# Substitutions in a nanobody against a phage head closure protein

The target, a phage head closure protein from Massilia or possibly one domain of it: MMNDRITLQRPGPGAGKLRAADAWVKVTEVWAKVLFPSGIEVVRAGTEVSIVKCSVRIRARRDIDTSWCVMFKGKAYDVESALPDTKDSQFMFLVCKGVS

The starting nanobody: QVQLVESGGGSVQAGGSLRLSCAASGQLFNVRQLGWFRQAPGKEREGVAALTRFSGRTYYADSVKGRFTVSLDNAKNTVYLQMNSLKPEDTALYYCAAFKVDDGSSSSPSTYVYWGQGTQVTVSA

In silico complex, binder last:
Amino acid sequence: MMNDRITLQRPGPGAGKLRAADAWVKVTEVWAKVLFPSGIEVVRAGTEVSIVKCSVRIRARRDIDTSWCVMFKGKAYDVESALPDTKDSQFMFLVCKGVS
Amino acid sequence: QVQLVESGGGSVQAGGSLRLSCAASGQLFNVRQLGWFRQAPGKEREGVAALTRFSGRTYYADSVKGRFTVSLDNAKNTVYLQMNSLKPEDTALYYCAAFKVDDGSSSSPSTYVYWGQGTQVTVSA
Repeated sequence: MMNDRITLQRPGPGAGKLRAADAWVKVTEVWAKVLFPSGIEVVRAGTEVSIVKCSVRIRARRDIDTSWCVMFKGKAYDVESALPDTKDSQFMFLVCKGVS
Repeated sequence: QVQLVESGGGSVQAGGSLRLSCAASGQLFNVRQLGWFRQAPGKEREGVAALTRFSGRTYYADSVKGRFTVSLDNAKNTVYLQMNSLKPEDTALYYCAAFKVDDGSSSSPSTYVYWGQGTQVTVSA
């Protein structure tokens, strides 16, 4: 059951041109299932946090690449790969990396 | 907020190398991209190199491709700029920048940029 709400973002005109403005563009919001591996650790002392991976299952689409990111509960997770769900071709997984 | 502290600037002769460092601290969880800009006297500030914080995608100005390498140590939240084969034209004040993006509360998410104080690089002929 996909009960999580995420925002998909891609690089904007500023990202590849090394400009401060318009570096990211919101593409859409979608329903997802977000899973974090067990053993995630967040280090809060001195503002340091652990780098974590998550799996984001969404309905399949063909436009996402590794320059995109997922915003979930106010935090950004960069897309490392986009993989089909081999058990149900209507869906796909985004393997993402960020801080939790 | 985000604090950025640059170091590693200095004077070198053409053909030399320098390595700049930028330590980032503060509220970093939505910092998506880190990079380097430079400003020479009488010129506008220009982008030099940047990388996405977690996926490591890099961007370079054409004038520095093949000579400069940007990298990140996520454990130390420190971004580096390795500058090789330096030219007098590379003389500038080099700034570290951190790009923070708010959560998609609008169709055009705002990008906030935090700057360091800059570190001077001077390349003599």

The site spans target strands carrying Trp24, Ala76 and Asp78, and a loop carrying Leu18 and Ala20. All three of the binder's complementarity-determining regions (CDRs) reach it. Numbering is sequential along each chain and follows no antibody scheme. Every verdict on binding comes from a prediction, and the structures too are computed rather than measured.

## Step 1

Q: What do F29L in CDR1 and D103N in CDR3 do to the starting design?

A: The model finds binding about as likely as before, so neither is kept. Leu29 rests against target Lys75 and Asn103 against target Met71, where both contacts were marginal. Binder Tyr59 loses target Ala15, which may offset the gains.

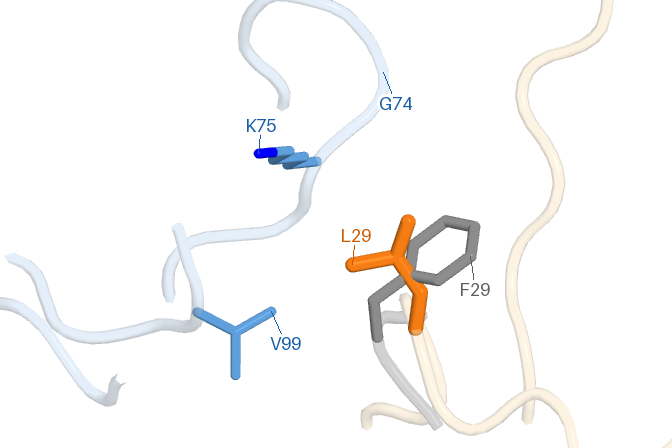
F29L beside target Gly74, Lys75 and Val99, with the old side chain gray, the new one orange and the target blue. Dashes in these pictures mark polar contacts in a single prediction; the text follows the consensus of the predictions, so the two can differ.

## Step 2

Q: How do R32K in CDR1 and A50V in CDR2 fare?

A: The variant is less likely to bind, by the model. Arg32 hydrogen-bonds to target Gln9 and lies against target Trp24, while Ala50 only grazes target Leu18. Lysine keeps the charge but may not replace arginine's flat, branched tip. The variant cannot be placed reliably, leaving the cause open.

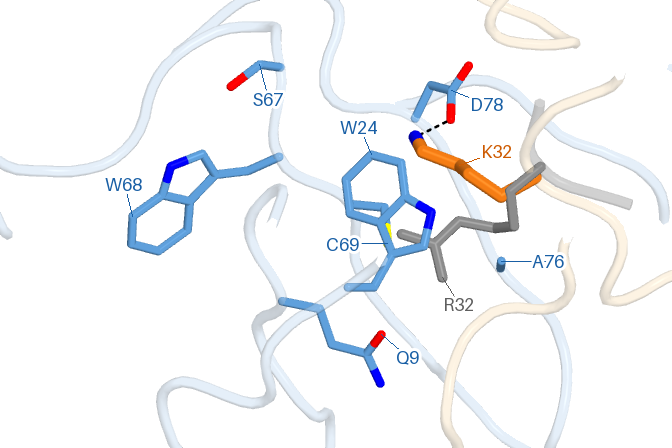
R32K among target Gln9, Trp24, Cys69 and Ala76.

## Step 3

Q: What follows from S55K in CDR2 and V101L in CDR3?

A: Predicted binding becomes more likely, and this variant is now the current lead. Ser55 offers a backbone hydrogen bond to target Asp78. Lys55 instead forms a salt bridge with that acid, touches target Thr66 and hydrogen-bonds to the backbone of target Val79. Leu101 keeps valine's contact with target Trp24 and extends to Met71. Either charge pairing or added hydrophobic reach could be responsible.

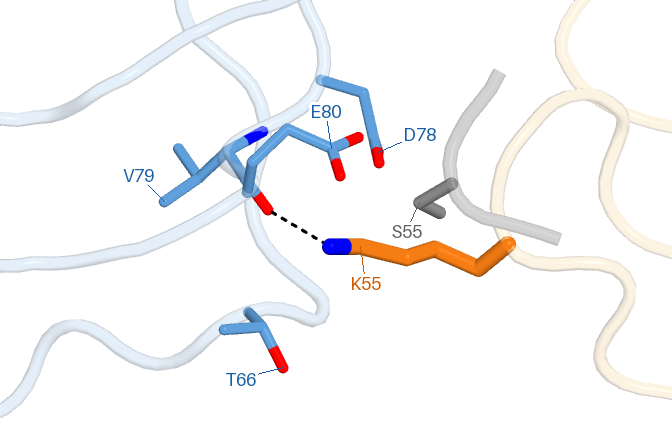
S55K near target Thr66, Asp78 and Val79.

## Step 4

Q: How does the current lead respond to N30T in CDR1 and L101Y in CDR3?

A: It becomes far less likely to bind, by the model, and no dependable complex emerges. Threonine may miss Asn30's hydrogen bonds to the target backbone at Gly74 and Ala76. Tyrosine may be too bulky for leucine's place beside target Trp24 and Met71.

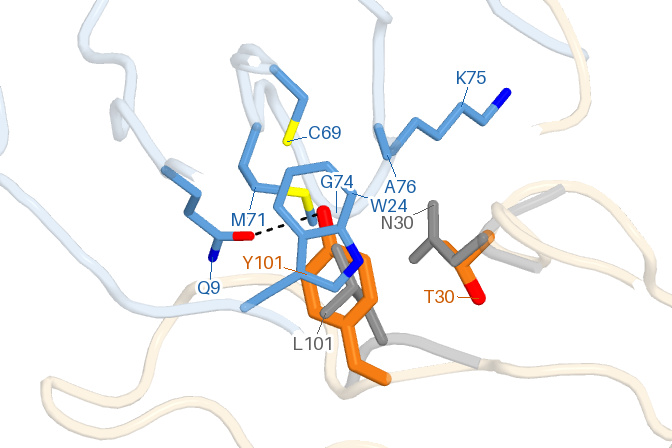
L101Y and N30T with target Trp24, Met71, Gly74 and Ala76.

## Step 5

Q: What does S107G in CDR3 do alone?

A: Modelled binding is less likely. Ser107 only brushes target Lys26, and the variant's placement is uncertain, so contacts do not explain the result. Glycine might loosen the loop.

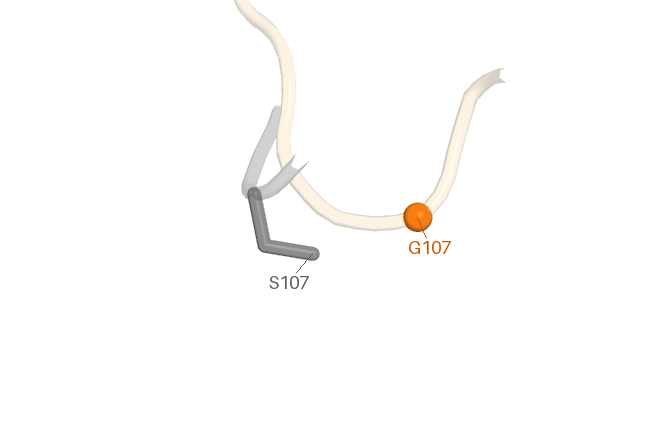
S107G laid onto the earlier design's pose, with no target residue close enough to draw.

## Step 6

Q: What happens with F29S in CDR1 and P109G in CDR3?

A: The model rates binding far less likely and settles on no arrangement. In the current lead, Phe29 lies against target Lys75, and Pro109 against target Gln9, Val25 and Lys26. Both substitutions remove nonpolar surface, and losing proline may also relax CDR3.

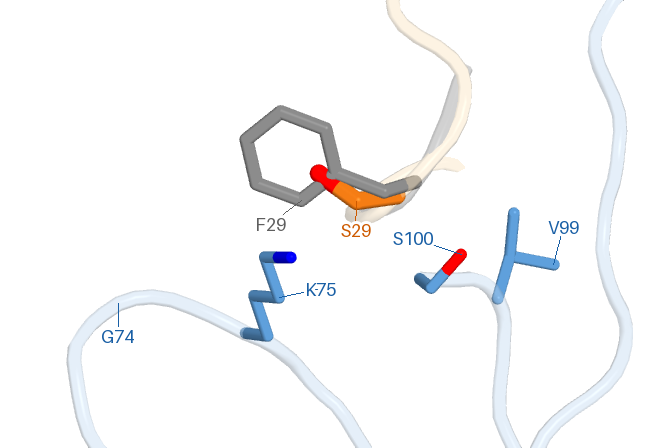
F29S near target Gly74, Lys75 and Val99.

## Step 7

Q: How do N30D in CDR1 and F99Y in CDR3 compare with the current lead?

A: This variant is far less likely to bind in the prediction, which yields no trustworthy structure. Aspartate's side chain cannot donate Asn30's hydrogen bonds to the target backbone. Tyrosine adds a polar hydroxyl where Phe99 meets target Ala20. Either could be costly.

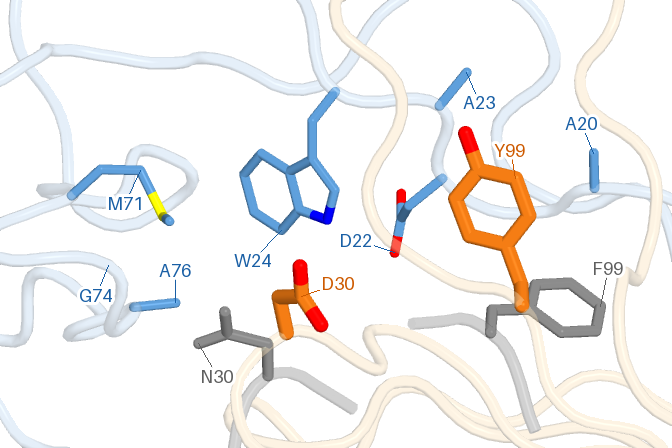
F99Y and N30D with target Ala20, Gly74 and Ala76.

## Step 8

Q: What is the effect of F29E in CDR1?

A: Binding is far less likely, by the model. Glutamate could in principle pair with target Lys75, but no reliable complex shows this. Phe29's ring probably supplies packing against the lysine, or support for CDR1, that a charge cannot.

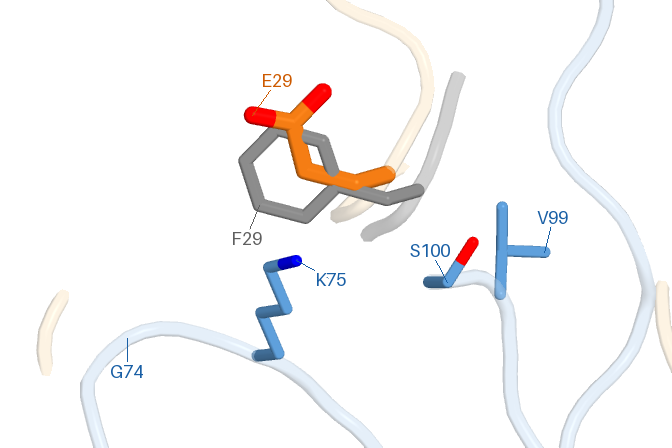
F29E beside target Gly74, Lys75 and Val99.

## Step 9

Q: What comes of R32S in CDR1 with L101V in CDR3?

A: The predicted likelihood of binding falls sharply, and the geometry is unresolved. In the current lead, Arg32 contacts target Trp24 and Ala76 and forms a salt bridge with Asp78. Serine probably reaches little of this, while returning to valine may give up target Met71.

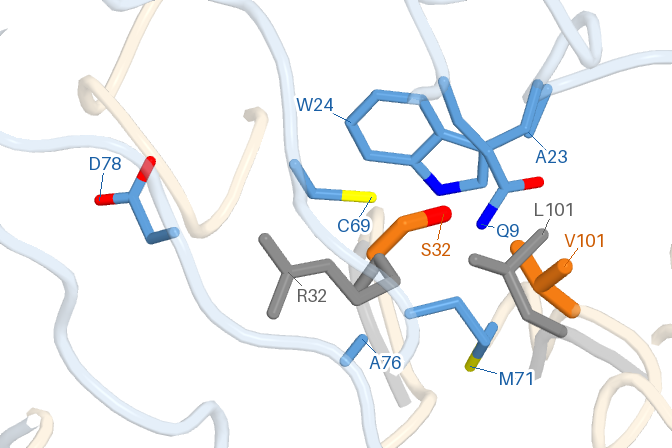
L101V and R32S among target Trp24, Met71, Ala76 and Asp78.

## Step 10

Q: How do F29L in CDR1 and F99L in CDR3 fare together?

A: The model judges binding less likely and cannot place the binder confidently. The rings that meet target Lys75 and Ala20 both give way to smaller side chains. F29L appears tolerated in step 1, but with a different partner and lead, so F99L cannot be singled out.

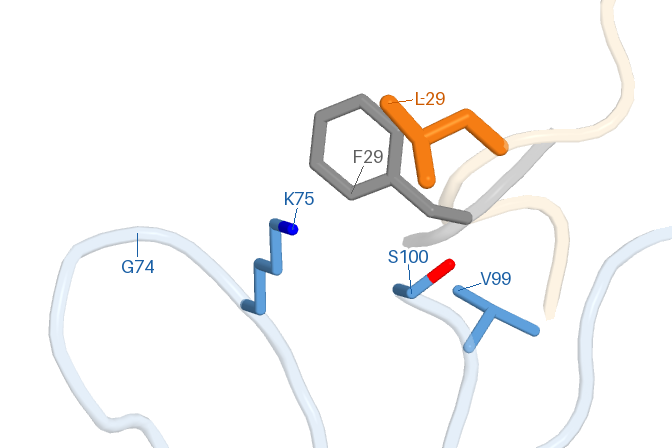
F29L near target Gly74, Lys75 and Val99.

## Step 11

Q: What do R53H and F54P do in CDR2?

A: They make predicted binding far less likely, leaving no clear complex. Arg53 only skims target Val99, whereas Phe54 covers target Asp78, Gly98 and Val99. Proline removes the aromatic ring and constrains the backbone, making it a plausible but unproven cause.

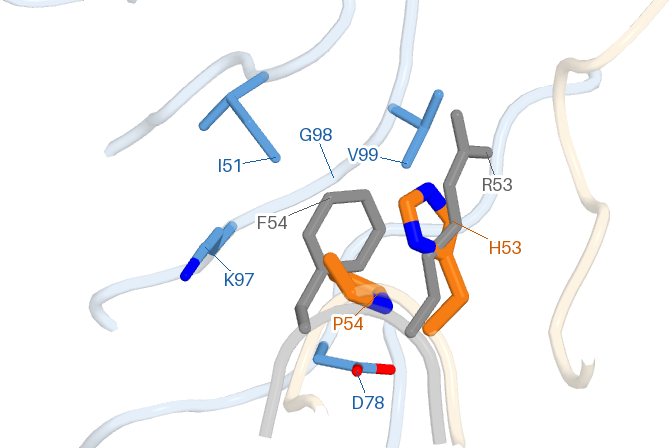
F54P and R53H with target Asp78, Gly98 and Val99.

## Step 12

Q: What changes with Y59R in CDR2 and D103S in CDR3?

A: The design is less likely to bind, by the model. Tyr59 spans target Ala15, Gly16 and Leu18, but Arg59 keeps only Gly16. Ser103 touches target Gly74 as Asp103 does. Lost ring packing may outweigh gains elsewhere, such as binder Phe37 reaching target Arg19 and Ala20.

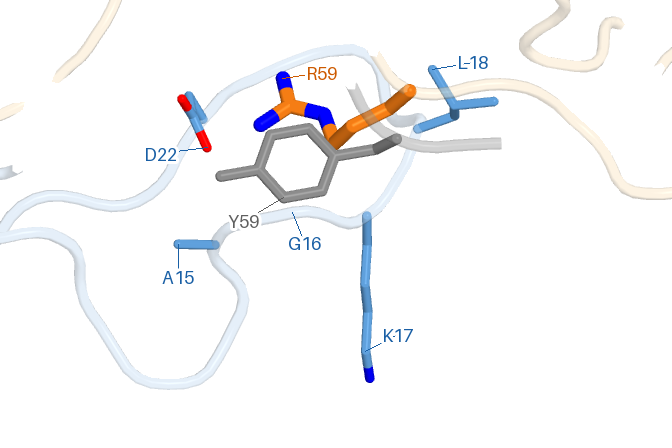
Y59R beside target Ala15, Gly16 and Leu18.

## Step 13

Q: What results from K55Q in CDR2 and L101W in CDR3?

A: Computed binding is far less likely, with no credible placement. Neutral glutamine cannot keep Lys55's salt bridge to target Asp78. Tryptophan may crowd target Trp24 and Met71, where leucine fits.

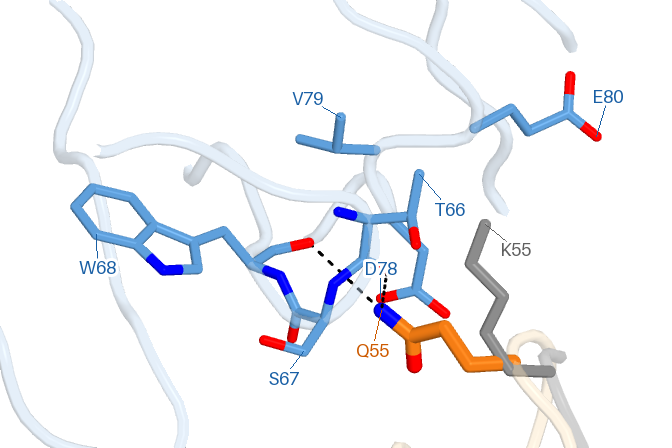
K55Q near target Thr66, Asp78 and Val79.

## Step 14

Q: How does F29S in CDR1 fare with D102T in CDR3?

A: The model makes this variant less likely to bind and leaves its position uncertain. Asp102 has no consistent target contact, while serine removes the ring lying against target Lys75. That loss fits steps 6 and 8, though D102T may contribute.

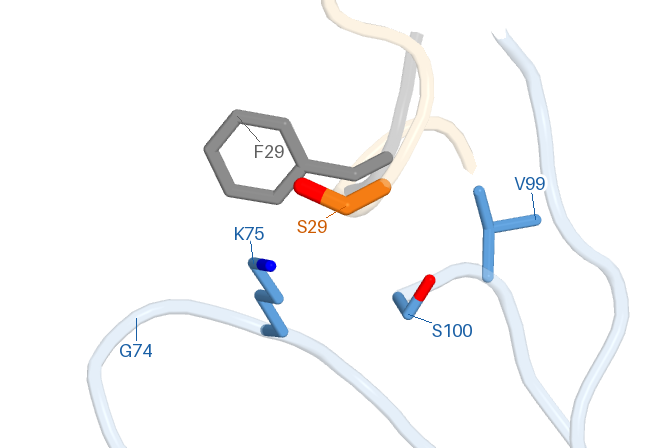
F29S with target Gly74, Lys75 and Val99.

## Step 15

Q: What do R32T in CDR1 and F99M in CDR3 produce?

A: A design far less likely to bind, by the model, with no settled structure. Threonine cannot keep Arg32's salt bridge to target Asp78 and may cover target Trp24 poorly. Flexible methionine replaces the ring against target Ala20.

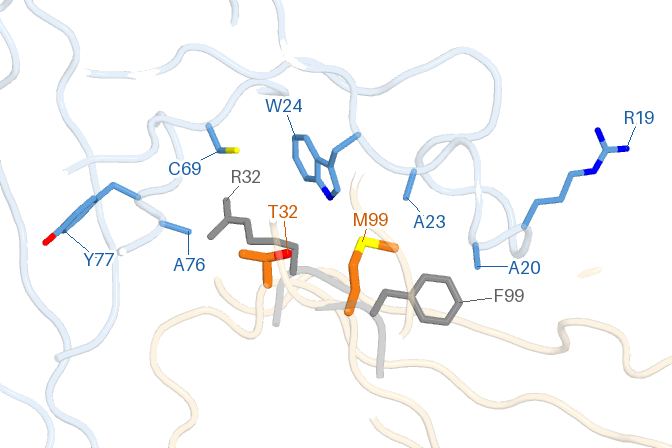
R32T and F99M among target Ala20, Ala23, Trp24 and Ala76.

## Step 16

Q: What do R32I and F99V produce at the same positions?

A: This design is far more likely to bind, by the model, and becomes the current lead. Ile32 gives up the salt bridge but stays against target Trp24, while position 99 moves from target Ala20 to Ala23. Binder Gln33 gains a hydrogen bond to target Trp24, and binder Phe29 gains a backbone bond to target Ala76 as binder Asn30 loses its own.

Compact hydrophobic side chains may let the interface settle differently. Isoleucine would suit a tryptophan ring better than polar serine or threonine, but neither substitution is tested alone.

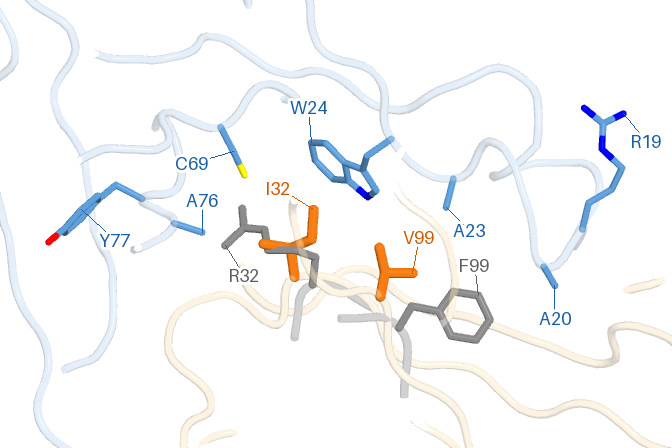
R32I and F99V among target Ala20, Ala23, Trp24 and Ala76.

## Step 17

Q: What does S110G in CDR3 do to this lead?

A: Predicted binding grows more likely, and the substitution is kept. Gly110 retains the backbone hydrogen bonds to target Ala23 and Trp24 but loses serine's packing against Trp24. Other contacts also disappear, including binder Val99 with target Ala23, so contacts do not explain the gain. Glycine may ease the local backbone geometry.

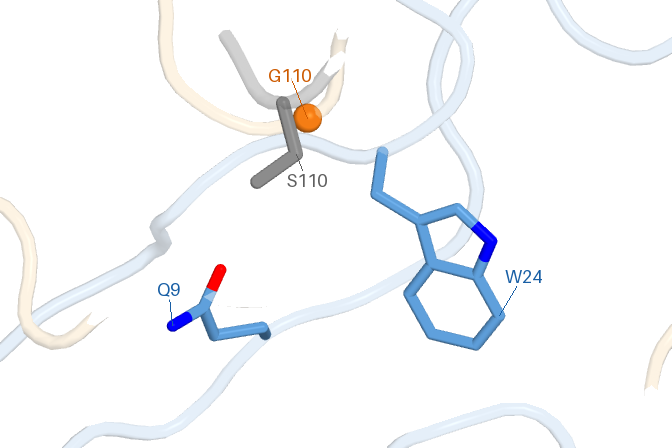
S110G beside target Gln9 and Trp24.

## What the target wants

The best design carries R32I, S55K, F99V, V101L and S110G, and the model finds it far more likely to bind than the start.

Final sequence: QVQLVESGGGSVQAGGSLRLSCAASGQLFNVIQLGWFRQAPGKEREGVAALTRFKGRTYYADSVKGRFTVSLDNAKNTVYLQMNSLKPEDTALYYCAAVKLDDGSSSSPGTYVYWGQGTQVTVSA

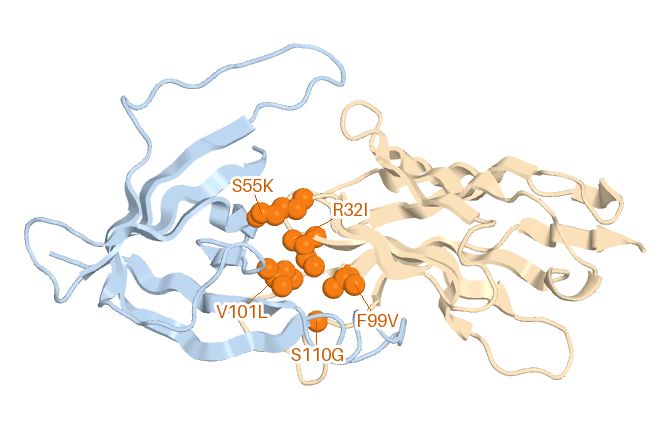
The whole final complex, with the target pale blue, the binder pale orange and side chains that differ from the start as orange spheres.

The predictions favor medium-sized hydrophobic side chains against target Trp24, supplied by binder Ile32 and Leu101, with a hydrogen bond from Gln33. They favor valine at binder position 99 in company with Ile32, and lysine at 55 to pair with target Asp78.

Aromatic binder residues cover the surrounding surface: Phe29 at target Lys75, Phe54 at target Asp78 and Gly98, Tyr59 at target Leu18, and Phe37, Tyr112 and Trp115 at target Ala20. Binder position 110 bonds through its backbone and is favored as glycine.

The predictions argue against glutamate at binder position 29 and glycine at 107. With less certainty, because the substitutions come in pairs, they also discourage small polar residues at 29 or 32, large rings at 101, and removing the rings at 54, 59 or 109.